The binder, a nanobody, covers a largely helical face of the flagellar export chaperone FliS from Acidobacteriota, where leucines and alanines lie among polar and acidic side chains. All structures and binding effects here are predicted from modelled interfaces, and none is measured.

Target sequence: MAYTNSYLEHEVLGATRVELVKILYRSAIEAIAHARRHLKNGEIRERSRQISKAWDILAELNRSLDHMQAGELARSLCELYVYLQNRLLEANAAQSDEPLAEAELLLNTLAEAWNQLPDIDCTY

Starting binder: QVQLQESGGGLVQAGSSLRLACAATGSTHSIKNMGWYRQAPGKQRGMVAIIKADGETLYADSVKGRFTISRDNAKNTVYLQMNSLKPEDTATYYCHALAVPVGYIFRGDRNYWGQGTQVTVSS

Modelled complex:
């Protein structure tokens, strides 16, 4: 089976579910920040690689929602992750910073919420 | 729960101005970002402007220099001043609020949407 999140393989061992989500957010934000720098510098190949990385991390975050079974929260987050995945694709196609800036801002806002949670095992 | 009430839409001629308002009520202490999105027929909803509680803003490229978002934190209300309106600005405008938990409580909805207000710009 393909590895679902190779970006965090080294850190996943021993991590809790909340810590995994925090790591995924940090990694997505970092990839978007890198993509924004590559866009500014005209480095198309590197920009596209970082956008794909962020897209994959959003897909993994969406898959993690299956474990929450939280109704409103899961639906709300799913809608946002899918929206941001589409914005990332738009940024790459249009070579535009605006969707990357939006994604970075929204993910940073949500990361604040995750960072306030205690380290707990949130099972259904 | 957060409820969002938009006002200020309408039909105007190109070059005119409009001011949209969105009042947030309910459990508003958790609202971190407020903003405006718009959706024209046959298109996906897109960001117009976002404002954070600390006053930081982000604008869509298509509206920079023409639209200004502002926030009255005492009233939990955001405004969108729309100047130099173009027919391309015609859309339903939706207020959006993004909330975070206070403390360690991480439950409930994070995305709140208004019902939308129609803005139509004729040439």
């Amino acid at each position: 089976m393909a590895y679902t999140n190779s970006y965090l393989e080294h850190e996943v061992l021993g991590a809790t579910r909340v810590e995994l989500v925090k790591i995924l957010y940090r990694s997505a934000i970092e990839a978007i920040a890198h993509a924004r720098r590559h866009l500014k510098n005209g480095e198309i190949r590197e920009r596209s690689r970082q956008i794909s990385k962020a897209w994959d991390i959003l897909a993994e975050l969406n898959r993690s929602l299956d474990h929450m079974q939280a109704g409103e929260l899961a639906r709300s987050l799913c809608e946002l992750y899918v929206y941001l995945q589409n914005r990332l694709l738009e940024a790459n196609a249009a070579q535009s910073d605006e969707p990357l800036a939006e994604a970075e801002l929204l993910l940073n806002t949500l990361a604040e919420a995750w960072n306030q949670l205690p380290d707990i095992d949130c099972t259904y | 729960q957060v409820q969002l009430q938009e006002s200020g839409g309408g039909l105007v001629q190109a070059g005119s101005s409009l001011r949209l308002a969105c009042a947030a009520t309910g459990s508003t202490h958790s609202i971190k970002n407020m903003g405006w999105y718009r959706q024209a027929p046959g298109k996906q909803r897109g960001m117009v402007a976002i404002i954070k509680a600390d006053g930081e803003t982000l604008y869509a490229d298509s509206v920079k220099g023409r639209f200004t978002i502002s926030r009255d934190n005492a009233k939990n209300t955001v405004y969108l001043q729309m100047n130099s309106l173009k027919p391309e600005d015609t859309a339903t405008y939706y207020c959006h609020a993004l909330a975070v938990p206070v403390g360690y409580i991480f439950r409930g909805d994070r995305n709140y949407w208004g019902q939308g207000t129609q803005v139509t710009v004729s040439s």

Residues are numbered sequentially along each chain, not by an antibody scheme. At the outset, the binder's CDR2 rests against target L105, while its CDR3 reaches across target L73, S76 and T109 to W114. Each step makes several swaps in the parent sequence, meaning the best design so far.

Step 1 combines I50L, L98Y and V102S, which are predicted to destabilize the complex severely. No reliable pose emerges. In the parent sequence, I50 touches target L105, L98 lies against target L106 and T109, and V102 only grazes the target. Tyrosine may be too bulky at 98, though no swap is tested alone.

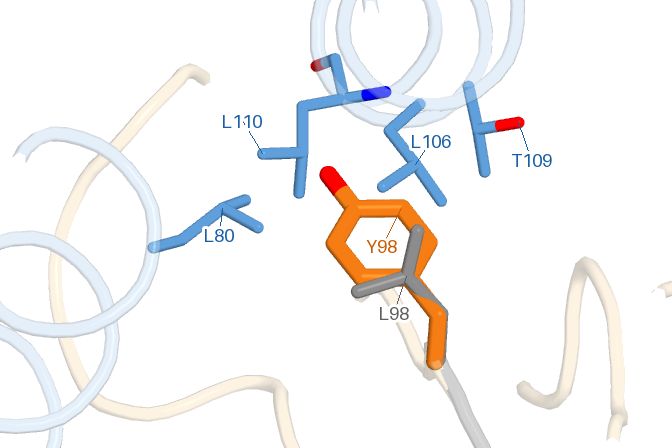
L98Y overlaid on the parent pose near target L106 and T109, with the old side chain gray, the new one orange and target residues blue. Dashes in these pictures mark polar contacts in a single prediction; the description keeps to bonds found in a majority of the models.

With K52Y and F106I in step 2, predicted affinity falls sharply, and the model cannot place the binder with confidence. K52 originally leans on target L105, and the F106 ring spans target L73, A113, W114 and L117. Isoleucine may cover too little of that greasy patch.

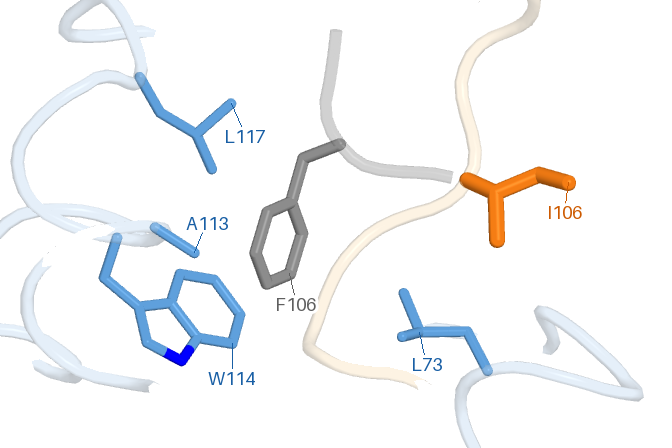
F106I overlaid on the parent pose beside target L73, A113, W114 and L117.

Per the model, step 3's K32N, L98Y and P101N lower affinity greatly. Again there is no dependable pose. Neutral asparagine cannot reproduce K32's salt bridge to target E112, and the swaps also replace L98 and P101, which make nonpolar contacts with target L106 and A113, respectively.

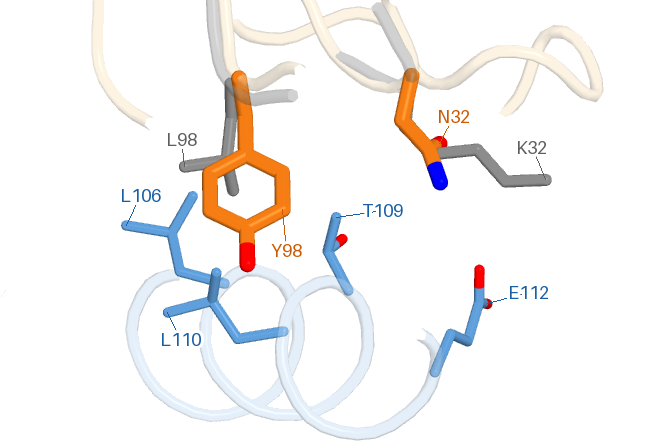
L98Y and K32N overlaid on the parent pose near target L106, T109 and E112.

As a result of L58H and L98R in step 4, computed affinity decreases steeply. The binder finds no convincing position. L58, in CDR2, normally covers target A101, E102 and L105, so both swaps put polar groups against largely nonpolar surface, where shedding water is probably costly.

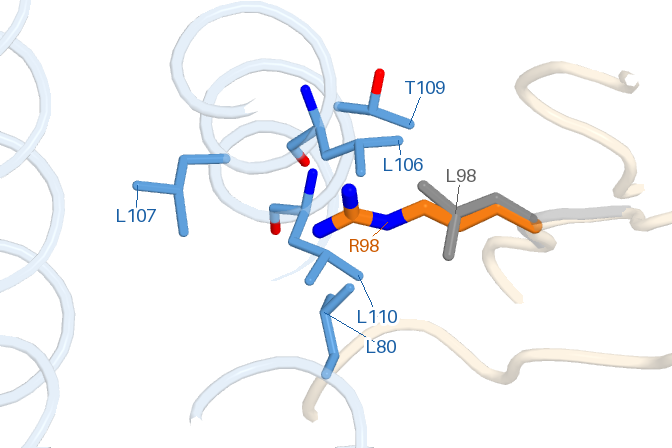
L98R overlaid on the parent pose near target L106, T109 and L110.

Once L58V, L98V and N111Y are made in step 5, the binder is expected to grip far more loosely than the parent sequence. Its pose is unresolved. Two leucine contacts are shortened, and a large ring replaces N111, which hydrogen-bonds to both the side chain and backbone of target S76.

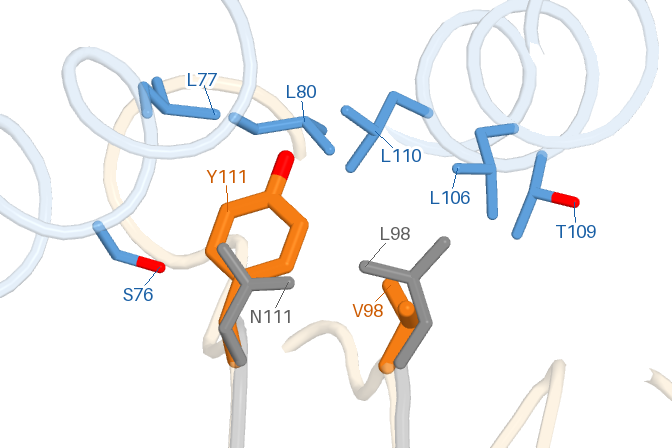
N111Y and L98V overlaid on the parent pose near target S76, L80 and T109.

For the P101E and N111Q variant of step 6, predicted binding deteriorates badly, leaving no trustworthy pose. Glutamine keeps the amide, but its extra carbon may spoil the geometry at target S76. Glutamate also brings charge to the proline's contact with target A113. The starting binder remains the parent sequence.

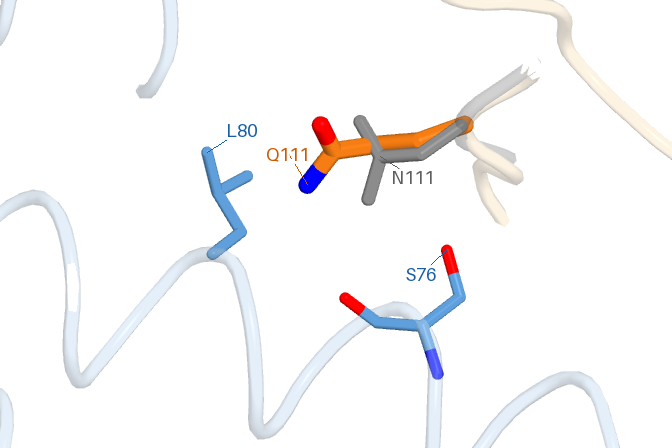
N111Q overlaid on the parent pose beside target S76 and L80.

Step 7 brings N33L, K52R and I105G, which together stabilize the modelled complex. In CDR1, L33 trades a hydrogen bond to target T109 for nonpolar contact with target L105, while still touching T109. R52 stays against L105 and adds a salt bridge to target E112. These gains plausibly outweigh the loss of binder V100's contact with T109 and binder P101's with A113. Binder position 105 has no steady contact either way. This variant becomes the parent sequence.

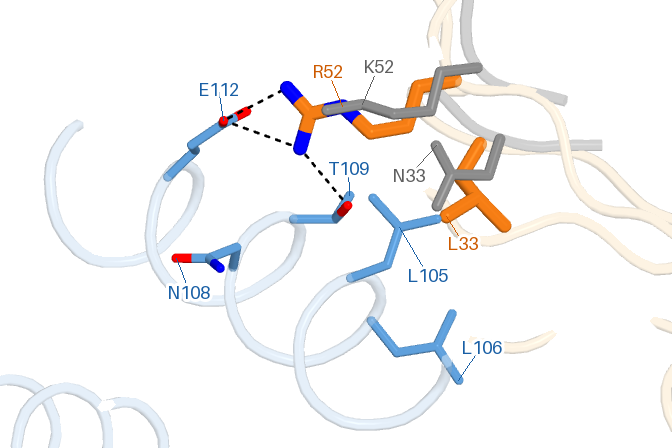
N33L and K52R beside target L105, T109 and E112.

With I50L, L98Q and F106V in step 8, predicted affinity drops a long way, and no credible pose remains. In this parent sequence, I50 meets target L105, L98 meets target T109 and L110, and F106 meets target L117. A polar amide at 98 or the missing ring at 106 could be responsible.

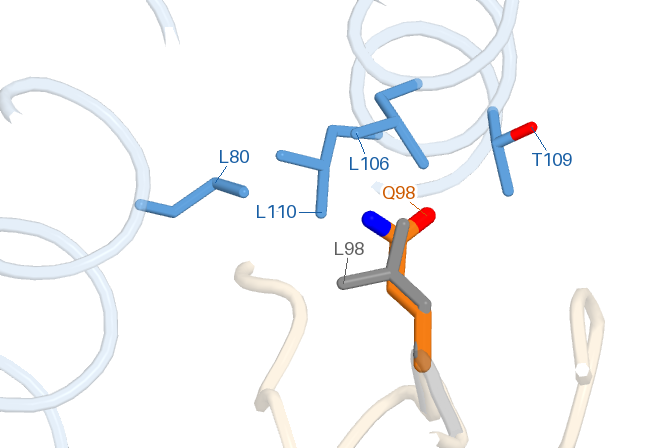
L98Q overlaid on the parent pose near target L106, T109 and L110.

Per the model, L98I and R110A in step 9 boost affinity. I98 keeps leucine's size, nonpolar character and contacts with target T109 and L110. A110 only brushes target L73 and S76, whereas arginine lay against L73 and L77 and made a backbone hydrogen bond to S76. Binder L33 also leaves target L105, so the contacts do not explain the gain. Both swaps are carried forward.

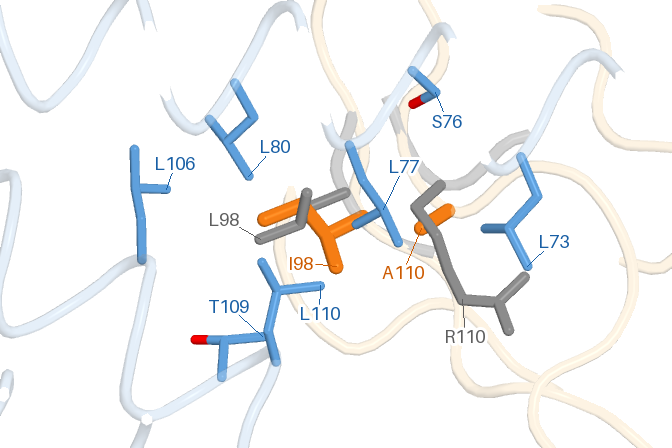
L98I and R110A near target L73, S76, T109 and L110.

After P101L, R107L and G108N in step 10, computed affinity holds about level. L107 newly reaches target A113 and W114, and binder V102 meets target L117, but binder F106 loses L73, A113 and W114. One hydrophobic group seems simply to displace another. Position 101 stays clear of the target and 108 still skims L73. The parent sequence is retained.

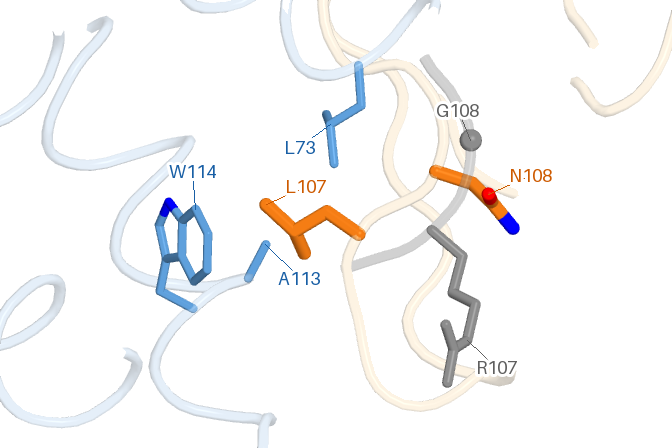
R107L and G108N near target L73, A113 and W114.

Once L58D and F106G are made in step 11, the predicted grip is much looser, with no settled pose. Aspartate puts a negative charge where leucine touched target A101, L105 and the acidic E102. Glycine removes the ring that covered target L73, A113 and W114. Either could account for the loss.

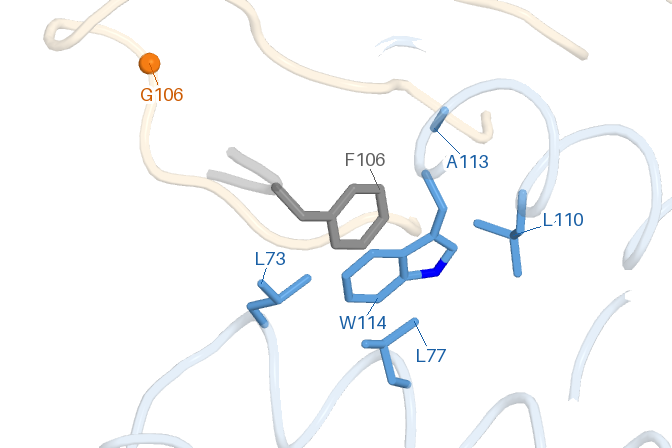
F106G overlaid on the parent pose near target L73, A113 and W114.

For step 12's R52M and G108I variant, modelled binding worsens greatly. M52 still touches target L105 but forfeits the salt bridge to E112 and a hydrogen bond to T109. I108 gains target L73 and L117, yet the binder shifts: its E56 and L58 leave L105, and its F106 leaves L73. The added greasy contact apparently cannot compensate, and the swaps are dropped.

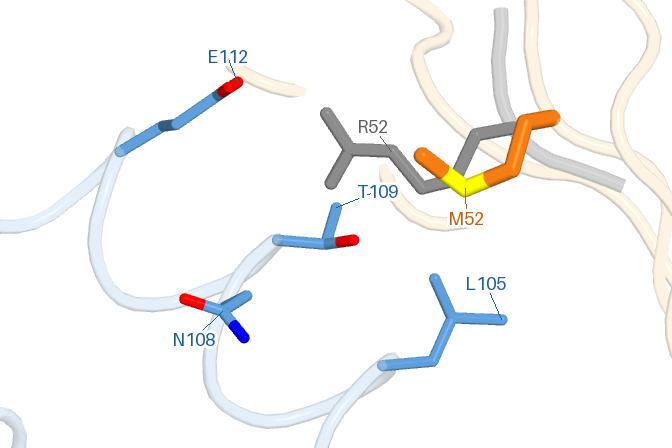
R52M beside target L105, T109 and E112.

Step 13's G105M and A110M leave the complex about as stable in the prediction. M110 reaches target L73 and W114, which alanine was too short to cover, while M105 finds no lasting partner. Binder I50 gains target L106, and binder F106 exchanges target A113 for L117. The extra contacts bring no clear benefit, so the parent sequence stands.

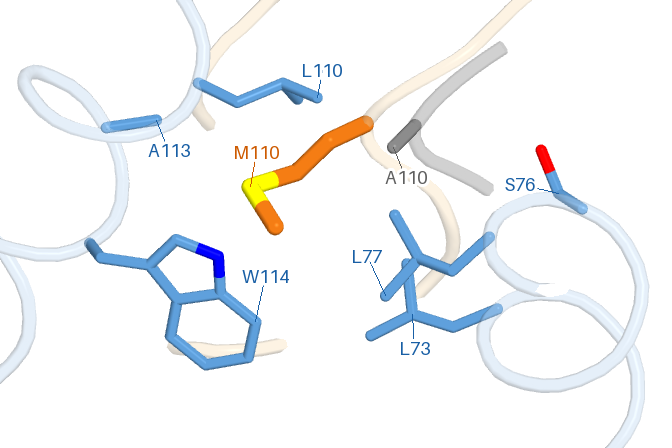
A110M near target L73, S76 and W114.

With I98S, Y104F and D109G in step 14, predicted affinity falls. Small, polar S98 barely reaches target L110, where isoleucine pressed against both T109 and L110. G109 removes a charge close to the like-charged target E72, but also the hydrogen bond to S76. Position 104 stays off the target. The binder shifts, gaining contacts with target L73 and L77 while its F106 loses A113 and W114. These swaps are discarded.

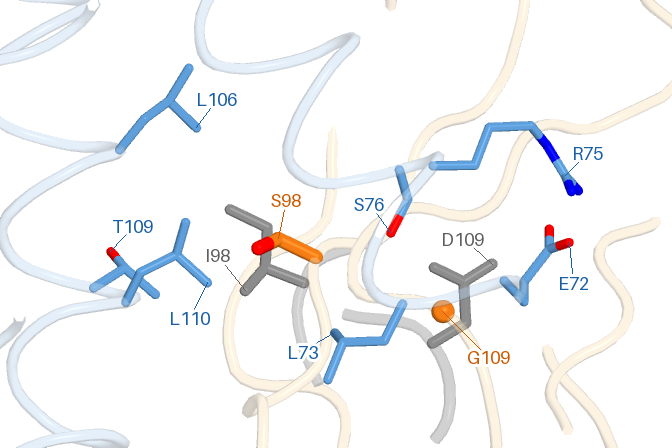
D109G and I98S near target E72, S76, T109 and L110.

Per the model, I50L, L58V and A110V in step 15 raise affinity. L50 extends from target L105 to L106 as well. The shorter V58 keeps target A101 and L105 but withdraws from the charged E102, and V110 makes only glancing contacts. Binder K32 and L33 now rest on target T109 and L105, respectively, and binder D61 hydrogen-bonds to target S96. A closer fit around L105 may explain the gain. All three swaps are kept, and since I50L and L58V also appear in poor variants, their companions may have caused those losses.

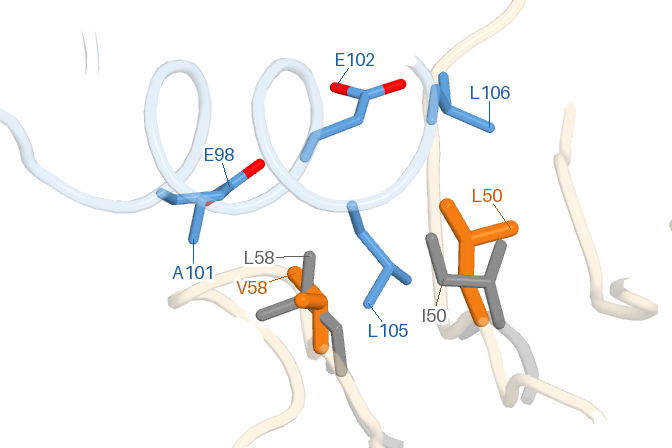
L58V and I50L beside target A101, E102, L105 and L106.

As a result of V58T, R107Q and V110L in step 16, computed affinity decreases. Threonine resembles valine in shape but replaces a methyl with a hydroxyl, and it loses target A101 while keeping L105. Q107 gives up a faint touch on target L73, which L110 now contacts, and binder Y104 gains target P118. Polarity at 58 is a plausible cause, consistent with the histidine and aspartate variants.

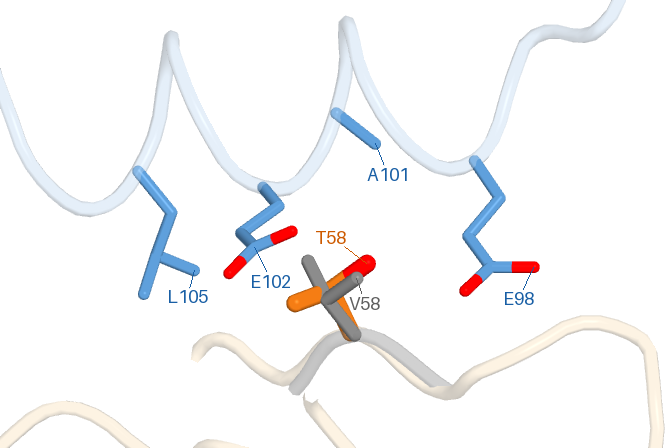
V58T beside target A101, E102 and L105.

The best design is the one from step 15, carrying N33L, I50L, K52R, L58V, L98I, I105G and A110V. It has a confidently modelled interface and is predicted to bind far better than the starting binder.

Final binder: QVQLQESGGGLVQAGSSLRLACAATGSTHSIKLMGWYRQAPGKQRGMVALIRADGETVYADSVKGRFTISRDNAKNTVYLQMNSLKPEDTATYYCHAIAVPVGYGFRGDVNYWGQGTQVTVSS

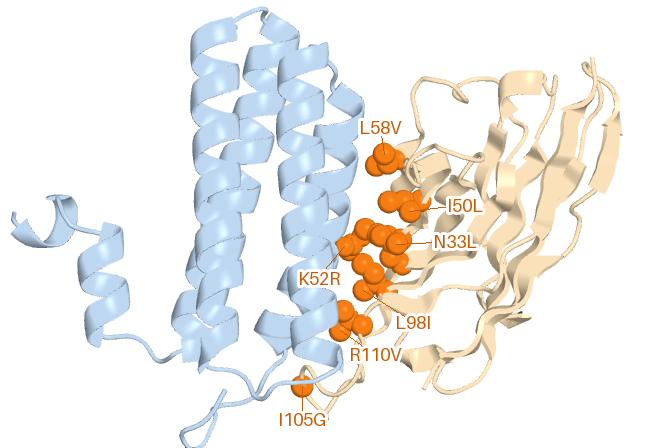
The final complex, with the target pale blue, the binder pale orange and side chains that differ from the start as orange spheres.

For this target, the predictions favor aliphatic side chains at binder positions 33, 50 and 58 around target L105, and isoleucine or leucine at 98 against target T109. They favor phenylalanine at 106 over target L73, L110, A113 and W114. The preferred polar contacts are binder R52 with target E112 and T109, and binder D109 and N111 with target S76, while framework Y37 and D61 hold target E102, S96 and E98.

Because the swaps come in groups, these preferences are inferences. The predictions argue against polar residues at 58, polar, aromatic or smaller ones at 98, shrinking F106, enlarging N111 and removing the charge at 52. Extra hydrophobic bulk at binder positions 107, 108 or 110 shows no dependable benefit, even when it adds contacts.